# Mutating a minibinder against a dTDP-4-dehydrorhamnose 3,5-epimerase family protein

Target sequence: MAGVYVVEPEIHGDQRGLFIETYRREWIPGAREMIQSNRANRQAGALVGLHYHLHQSDYWYVPFGRATAVLHDLREGGPTDGATLSIELNGDDHRGLYIPPGVAHGFAAATDMVITYLVDGYYNPADELGVAWDDPDIAADWGVDDPVLSDRDRANPRRADLPANRRPYWPMRT

Starting binder sequence: MSEKKKRFSIRGVKKINGGRIIIEFENAKPPNMSDEEFAEKLIRFLREELGGDVEIEIKFIAER

Here is the predicted structure of the unmutated complex.
Amino acid sequence: MAGVYVVEPEIHGDQRGLFIETYRREWIPGAREMIQSNRANRQAGALVGLHYHLHQSDYWYVPFGRATAVLHDLREGGPTDGATLSIELNGDDHRGLYIPPGVAHGFAAATDMVITYLVDGYYNPADELGVAWDDPDIAADWGVDDPVLSDRDRANPRRADLPANRRPYWPMRT
Amino acid sequence: MSEKKKRFSIRGVKKINGGRIIIEFENAKPPNMSDEEFAEKLIRFLREELGGDVEIEIKFIAER
């Protein structure tokens, strides 16, 4: 998926535990500075998404437990327009996930888990957009039965029904 | 639809200080493009994004 990067960090372990650099800006071509860090704890069966931003990138890391991350490329006319990708993030392999603007993103908790994420924009409610988690044209495989979602995430429109002023285009605004 | 299963993937892999980064393309080929033309475009894209030292991997995946 264009502009989506998986980071496989080097893991430094001994009898005391492990050390990992989980993110460096220099790792991701063209990345803006990450200016906010967030943490969420989720119970098994929780599903968050699908969310997207026109002006924000995310970097996701799961230090504990397991989650299925789902991405869908909303960027019309792009090389991966309409692609859906599923990847496990977990506290054993410590992979990170970089998500550019215009890529819809969500996760389902396979276990009780912690997610941390970096963002390159402060909270902007006008840029907190959504697309239906169960859109049949996205065909997401979340790997959970009877997921628990927020009222907001249950109510997101299908991709075909997104308002014209909320549709990402490739390339994202230059 | 059954075609959501990937038949191959193309990956750009770059060693970085502290690990490696991966960009992957799967099931993204336009229907009117040959496999060779698509692979050439993705390889060029990966070299432009990650530099000429990018390792390019092609894998055939029968199922997940």
């Amino acid at each position: 998926m264009a502009g989506v990067y998986v980071v496989e960090p080097e893991i430094h372990g001994d009898q005391r535990g492990l050390f990992i650099e989980t993110y460096r800006r220099e790792w991701i071509p063209g990345a803006r500075e990450m200016i906010q860090s967030n943490r969420a704890n989720r119970q098994a069966g929780a599903l968050v998404g699908l969310h997207y931003h026109l002006h924000q990138s995310d970097y996701w890391y799961v230090p504990f437990g397991r989650a299925t991350a789902v991405l869908h490329d909303l960027r019309e006319g792009g090389p991966t327009d309409g692609a859906t990708l599923s990847i496990e993030l977990n506290g054993d392999d410590h992979r990170g996930l970089y998500i550019p603007p215009g890529v819809a993103h969500g996760f389902a908790a396979a276990t009780d888990m912690v997610i941390t994420y970096l963002v390159d924009g402060y909270y902007n409610p006008a840029d907190e957009l959504g697309v239906a988690w169960d859109d049949p044209d996205i065909a997401a495989d979340w790997g959970v039965d009877d997921p628990v979602l927020s009222d907001r995430d249950r109510a997101n429109p299908r991709r075909a029904d997104l308002p014209a002023n909320r549709r990402p285009y490739w390339p994202m605004r230059t | 639809m059954s075609e959501k299963k990937k038949r191959f993937s193309i990956r750009g892999v770059k060693k970085i200080n502290g690990g490696r980064i991966i960009i992957e393309f799967e099931n993204a080929k336009p229907p009117n493009m040959s496999d060779e033309e698509f692979a050439e475009k993705l390889i060029r894209f990966l070299r432009e994004e990650l530099g000429g030292d990018v390792e390019i991997e092609i894998k055939f995946i029968a199922e997940r």

The target is a dTDP-4-dehydrorhamnose 3,5-epimerase family protein from Actinomycetota, or possibly one domain of it. The site includes its N-terminal stretch, Met1 to Glu10, with Trp27 and Pro29 nearby and a second patch around Thr80.

The 64-residue binder lays its second strand alongside the target's N-terminal strand. Backbone hydrogen bonds join binder Gly18, Arg20, Ile22 and Glu24 to target Glu10, Glu8, Val6 and Met1, respectively. Between these links, binder Ile21, Ile23 and Phe25 rest their hydrophobic side chains on the target, while the binder's first helix contributes Phe45, Glu49 and Leu50.

All structures and binding changes here are computed by a model, with none measured in the lab. Each trial mutates the reference, meaning the best binder so far, and is compared with it.

## Trial 1: asparagine 17 to glutamate, glutamate 49 to arginine

The pair scores about level with the reference and is not kept. In a binder loop, Glu17 retains the hydrogen bond to the backbone of target Trp27 and adds a salt bridge to target Arg24, though near the like charge of target Glu26. Binder Arg49 loses glutamate's hydrogen bond to target Tyr5. Gains and losses may cancel.

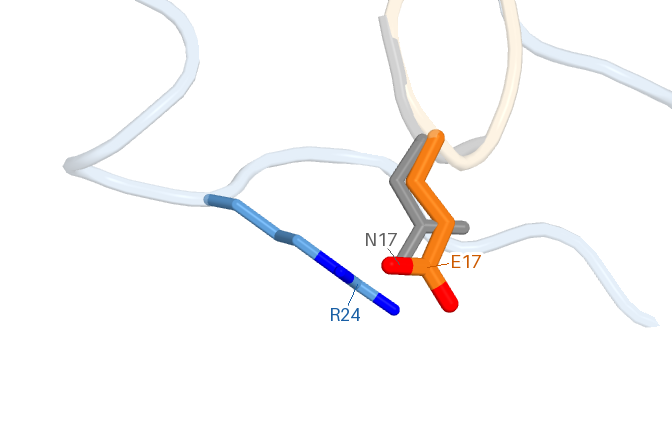
Asparagine 17 to glutamate beside target Arg24, with the old side chain gray, the new one orange and the target blue. In every panel, a dashed line is a polar contact in that particular model; a bond that most other predictions lack is treated as absent in the text.

## Trial 2: arginine 20 to leucine, phenylalanine 45 to lysine

These mutations are predicted to be harmless but no help, so the reference stands. Binder Leu20 gives up the salt bridge and packing with target Glu8 but keeps the backbone hydrogen bond. Binder positions 23, 25 and 45 all lose contact with target Ala2. The strand pairing may be enough to absorb these losses.

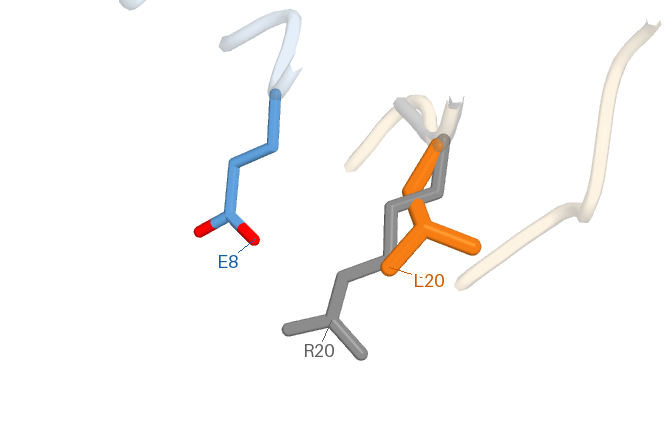
Arginine 20 to leucine, with target Glu8.

## Trial 3: arginine 20 to valine, phenylalanine 25 to tyrosine

By the model, this variant is about as likely to bind as the reference, and it is set aside. Binder Val20 holds target Glu8 through the backbone alone, again suggesting that the salt bridge is dispensable. Binder Tyr25, which only adds a hydroxyl to the ring, covers target Met1, Ala2 and Thr80 as phenylalanine does.

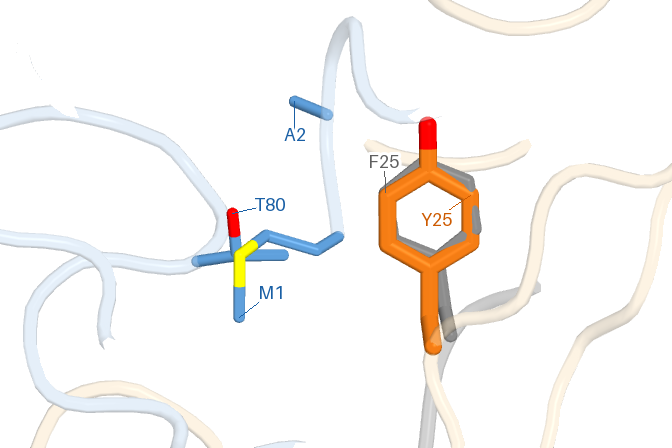
Phenylalanine 25 to tyrosine, with target Met1, Ala2 and Thr80.

## Trial 4: isoleucine 21 to phenylalanine, glutamate 24 to glycine

The modelled interface deteriorates, and both mutations are dropped. In the reference, binder Ile21 lies against target Val7 and Trp27, and binder Glu24 pairs with target Met1. The variant cannot be placed reliably. A bulky ring might crowd the site, or a flexible glycine might loosen the strand.

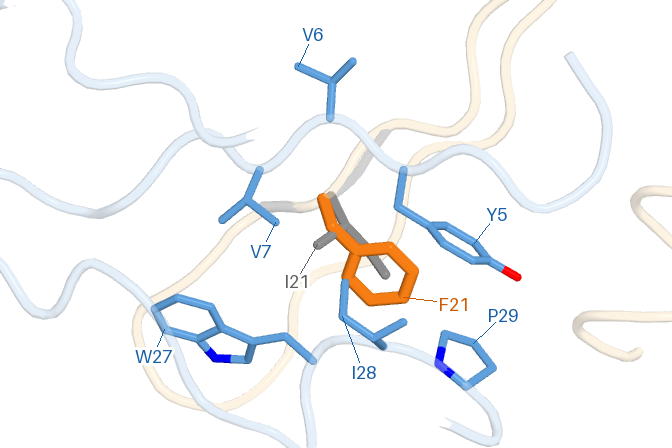
Isoleucine 21 to phenylalanine among target Tyr5, Val7, Trp27 and Pro29.

## Trial 5: arginine 20 to lysine, phenylalanine 45 to leucine

This combination is computed to be unfavorable and is discarded. Binder Arg20 and Phe45 ordinarily meet target Glu8 and Ala2, but the variant's position is too uncertain to assign contacts. Since more drastic changes at both positions are tolerated in trial 2, the contacts offer no explanation.

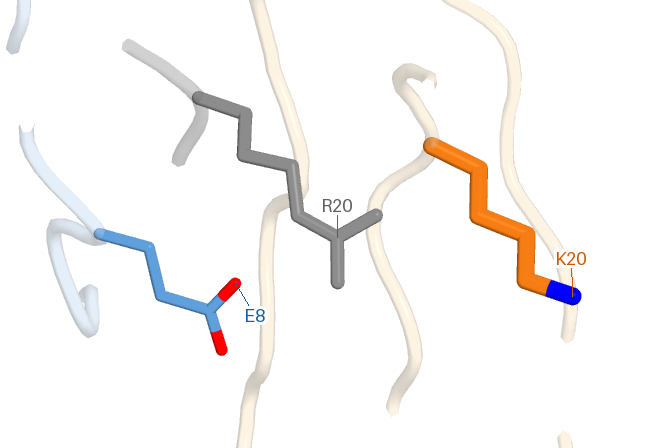
Arginine 20 to lysine near target Glu8, with the variant laid onto the reference's pose.

## Trial 6: isoleucine 23 to arginine, glutamate 49 to lysine

The variant scores below the reference, which stays. Binder Ile23 normally sits against target Ala2 and Tyr5, and binder Glu49 hydrogen bonds to that tyrosine. No dependable arrangement emerges after mutation. Burying arginine's charge in a hydrophobic contact is a plausible cost, although this trial cannot separate the two changes.

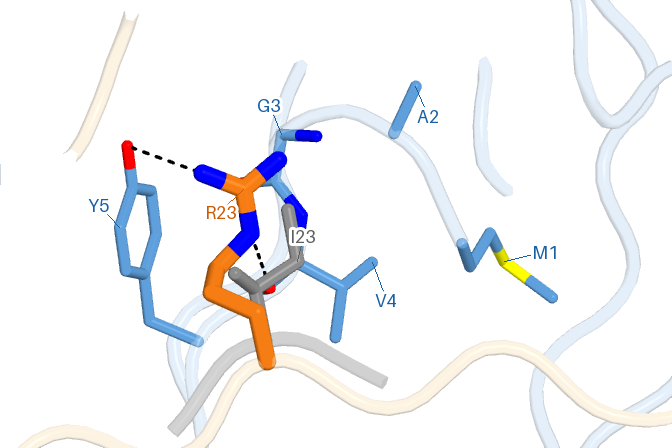
Isoleucine 23 to arginine, with target Met1 through Tyr5.

## Trial 7: glutamate 49 to lysine, arginine 64 to glutamine

The computed result is roughly neutral, and neither mutation is kept. Binder Arg64 has no lasting target contact to lose. The model is unsure where this variant sits, so the fate of the hydrogen bond to target Tyr5 is unknown. The tie tentatively points to binder Arg23 as the problem in trial 6.

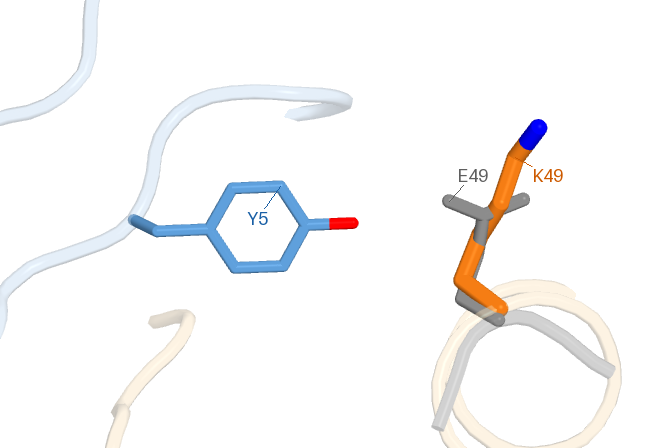
Glutamate 49 to lysine, with target Tyr5.

## Trial 8: isoleucine 21 to leucine

The modelled interface improves, and this variant becomes the reference. On the binder's pairing strand, position 21 trades its packing against target Val7 and Trp27 for contact with Tyr5. Leucine has isoleucine's size and hydrophobicity but branches one carbon farther from the backbone, so the gain probably reflects a better-fitting shape.

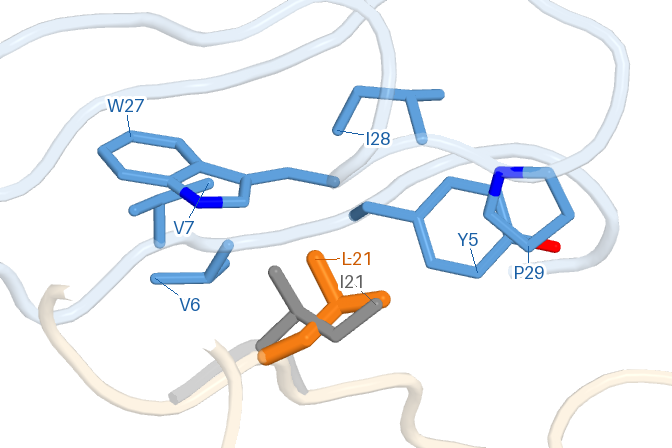
Isoleucine 21 to leucine among target Tyr5, Val7, Trp27 and Pro29.

## Trial 9: phenylalanine 25 to arginine

This mutation is predicted to be harmful and is not adopted. Binder Phe25 rests on target Ala2 and Thr80, whereas the arginine variant has no reliable placement. Those small target side chains offer no countercharge, which may explain why tyrosine is tolerated here and arginine is not.

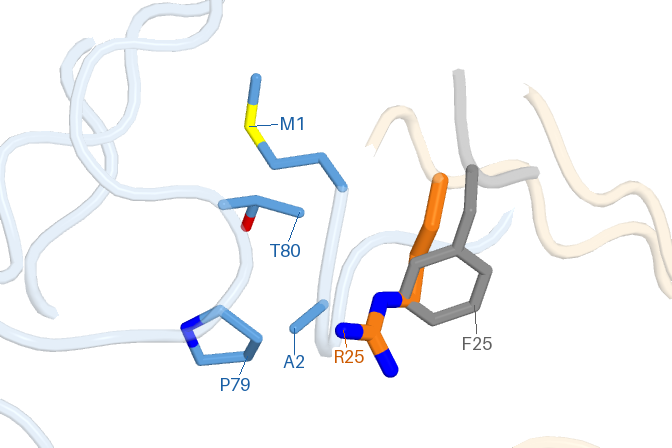
Phenylalanine 25 to arginine, with target Met1, Ala2, Pro79 and Thr80.

## Trial 10: glycine 19 to isoleucine

The design becomes less likely to bind, by the model, so glycine stays. Binder Gly19 begins the pairing strand and only grazes target Glu8, Pro9 and Glu10. With isoleucine, the complex is uncertain. A branched side chain may obstruct the close approach of the strands or disfavor a backbone shape that glycine allows.

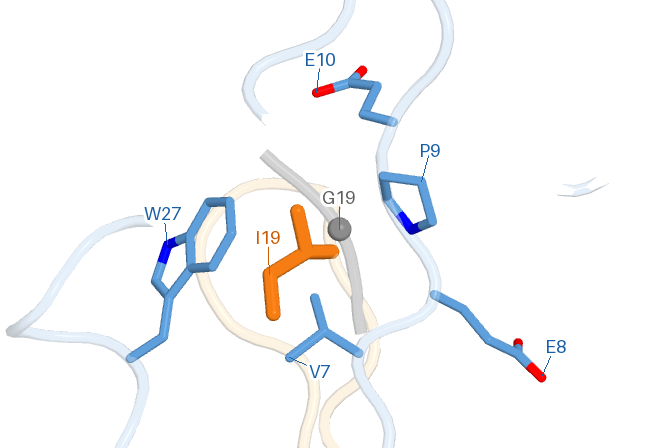
Glycine 19 to isoleucine, with target Val7 through Glu10 and Trp27.

## Trial 11: asparagine 17 to glutamine, glycine 18 to histidine

Together these score far below the reference and are rejected. Binder Asn17 and Gly18 normally hydrogen bond to the backbones of target Trp27 and Glu10, and the variant yields no trustworthy contacts. Histidine might distort the loop, or the longer glutamine might miss its partner, but neither is tested alone.

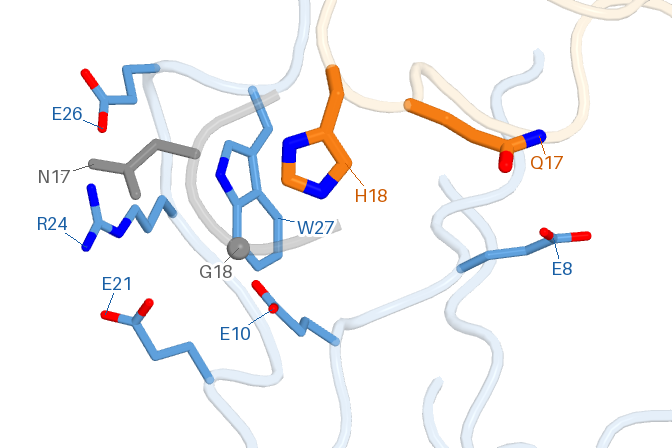
Glycine 18 to histidine and asparagine 17 to glutamine, laid onto the reference's pose near target Glu10, Arg24 and Trp27.

## Trial 12: alanine 39 to isoleucine

The prediction hardly moves, and the reference is retained. Neither side chain at this binder helix position makes steady contact with the target, which fits the neutral result. Elsewhere, binder Leu21 gains contact with target Pro29, while binder Phe25 loses target Ala2.

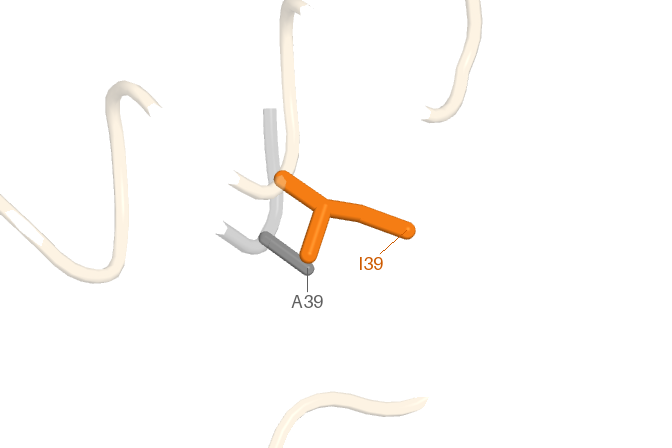
Alanine 39 to isoleucine, with no target residue close enough to draw.

## Trial 13: methionine 1 to tryptophan, isoleucine 23 to valine

This pair is computed to make little difference and is not carried forward. The binder's first residue has no steady target contact in either form. Binder Val23 loses target Ala2 but still meets Tyr5, suggesting that a smaller hydrophobic residue suffices there.

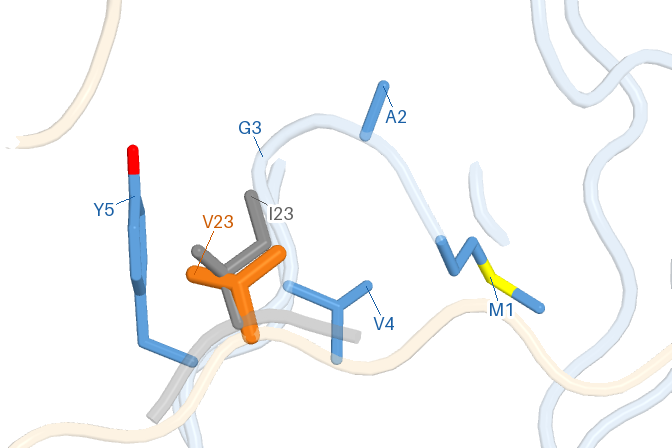
Isoleucine 23 to valine, with target Met1 through Tyr5.

## Trial 14: asparagine 17 to aspartate, phenylalanine 25 to methionine

The combination is predicted to be helpful, and both mutations enter the reference. Binder Asp17 keeps the hydrogen bond to target Trp27 and gains a salt bridge with target Arg24, despite the nearby negative charge of target Glu26. Binder Met25 reaches target Met1 and Pro79 as well as Ala2 and Thr80, perhaps because a flexible chain follows this surface better than a ring. Either mutation could supply the gain.

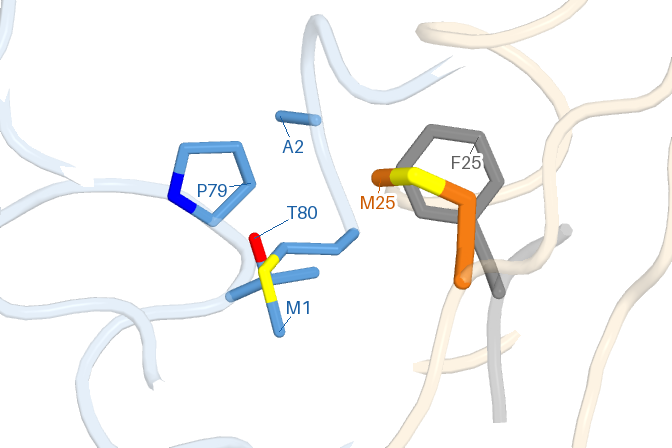
Phenylalanine 25 to methionine, with target Met1, Ala2, Pro79 and Thr80.

## Trial 15: glycine 19 to isoleucine, glutamate 49 to glutamine

The modelled interface deteriorates sharply, and the pair is dropped. In the reference, binder Gly19 skims target Glu8 to Glu10 and binder Glu49 bonds to target Tyr5; the new contacts cannot be read with confidence. Glutamine can still form hydrogen bonds, and trial 10 makes isoleucine the likelier cause.

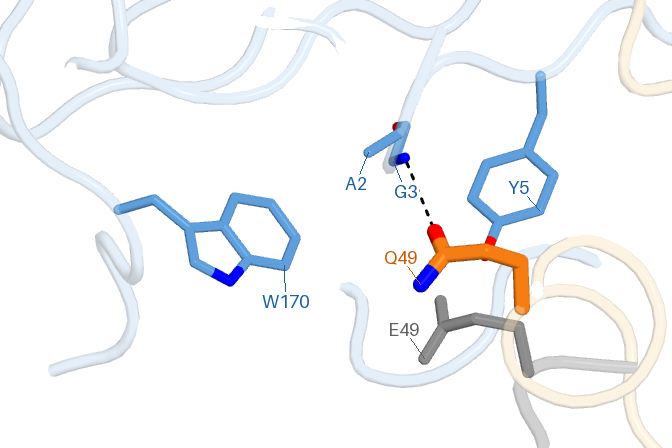
Glutamate 49 to glutamine, with target Ala2, Gly3, Tyr5 and Trp170.

## Trial 16: glycine 19 to isoleucine

Alone, this mutation is computed to be strongly unfavorable, and the reference stands. Glycine's light contact with target Glu8 to Glu10 again gives way to an uncertain complex. Isoleucine is therefore enough for a large predicted loss without any change at binder position 49, possibly for lack of room.

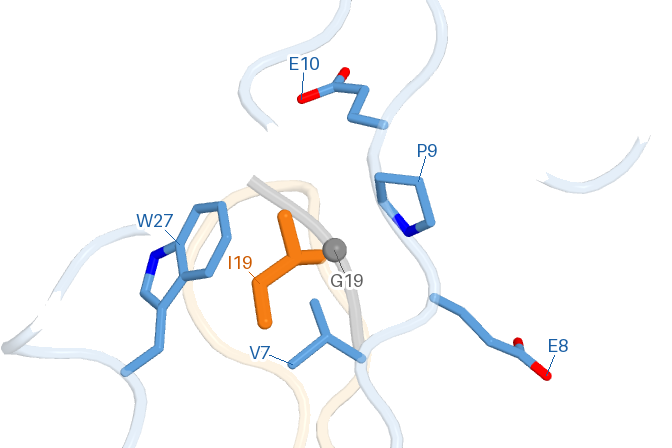
Glycine 19 to isoleucine beside target Val7 through Glu10 and Trp27.

## Trial 17: glutamate 26 to methionine, leucine 42 to alanine

This variant scores far above the reference and replaces it. In the loop after the pairing strand, binder Glu26 only brushes the target, whereas Met26 settles against target Ala83 and Leu85, nonpolar residues that should suit it better than a carboxylate. In the binder helix, Ala42 gives up leucine's faint contact with target Pro79. Binder Glu49 also gains packing against target Tyr5, while binder Ile23 loses target Ala2. The new hydrophobic contact is an appealing explanation, but the credit belongs to the pair.

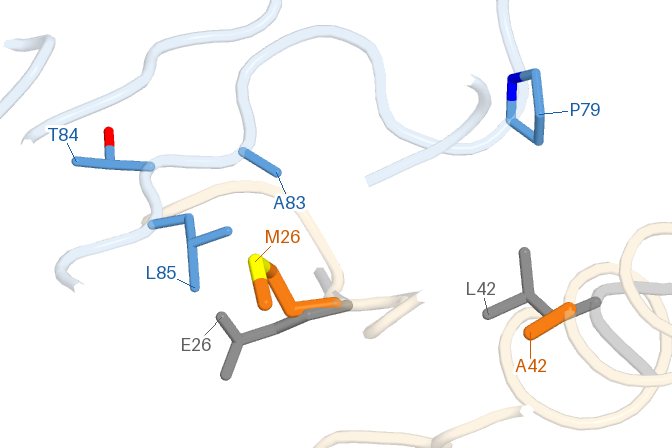
Glutamate 26 to methionine and leucine 42 to alanine, with target Pro79, Ala83, Thr84 and Leu85.

## Trial 18: methionine 25 to phenylalanine

Restoring the ring is predicted to be harmful, so methionine remains. Binder Phe25 keeps target Thr80 but loses Met1, Ala2 and Pro79. Nearby, binder Met26 loses target Ala83 and binder Ala28 loses target Gly82. This single reversal supports Met25 in the current design, perhaps because it also lets the following loop settle.

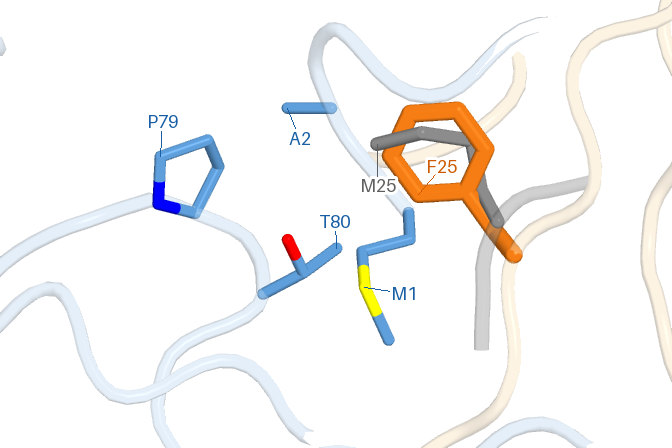
Methionine 25 to phenylalanine, with target Met1, Ala2, Pro79 and Thr80.

## Trial 19: methionine 25 to phenylalanine, methionine 26 to glutamate

The double reversal scores below the reference and is not kept. Binder Phe25 again retains only target Thr80, and binder Glu26 merely skims target Thr84 and Leu85. Binder Ala28 shifts from target Gly82 to Thr80. Lost hydrophobic packing fits the result, but because Phe25 is unfavorable alone, Met26's own contribution remains unresolved.

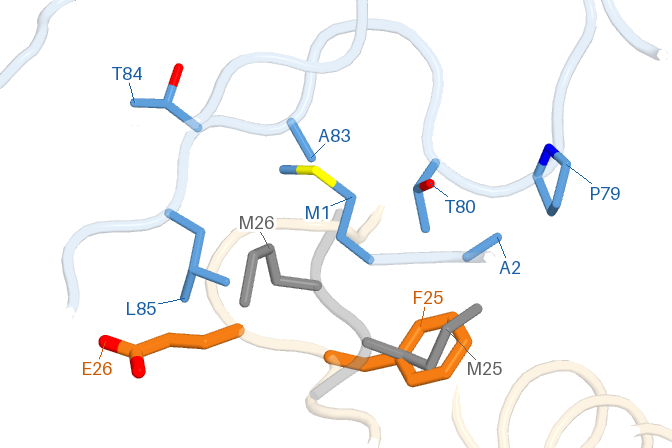
Methionine 25 to phenylalanine and methionine 26 to glutamate, with target Met1, Ala2, Pro79, Thr80 and Ala83 through Leu85.

## The final design

The best design comes from trial 17: MSEKKKRFSIRGVKKIDGGRLIIEMMNAKPPNMSDEEFAEKAIRFLREELGGDVEIEIKFIAER

It carries isoleucine 21 to leucine, asparagine 17 to aspartate, phenylalanine 25 to methionine, glutamate 26 to methionine and leucine 42 to alanine. It scores far above the start, and its interface is predicted with confidence.

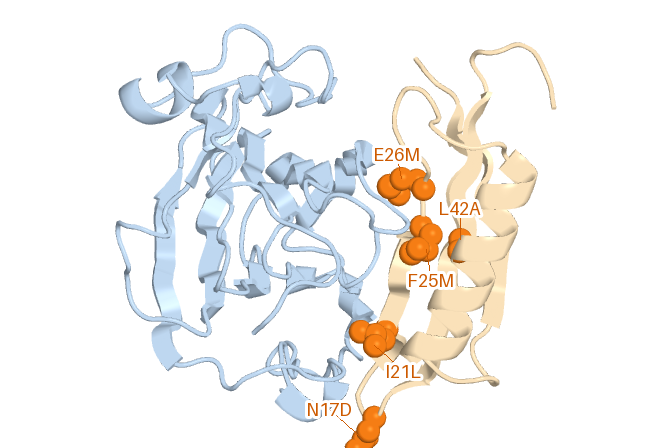
The final complex, with the target pale blue, the binder pale orange and side chains that differ from the start as orange spheres.

## What this target wants from a binder

The predictions favor a strand that pairs with the target's N-terminal stretch through binder positions 18, 20, 22 and 24. At position 20, the backbone bond appears to matter more than the salt bridge. Hydrophobic binder side chains cover target Tyr5, with leucine preferred at 21 and isoleucine or valine acceptable at 23.

At one end of this strand, the favored binder has a flexible, nonpolar Met25 against target Met1, Ala2, Pro79 and Thr80. Binder Met26 extends the interface to target Ala83 and Leu85, though its predicted benefit is seen only together with binder Ala42. At the other end, binder Asp17 offers a short, acidic side chain to target Arg24 and the Trp27 backbone, with its separate value untested.

The predictions argue most directly against isoleucine in place of binder Gly19, and against arginine or a return to phenylalanine at 25. Paired mutations also suggest caution about replacing binder Gly18, or placing an aromatic ring at 21, a charge at 23 or glycine at 24.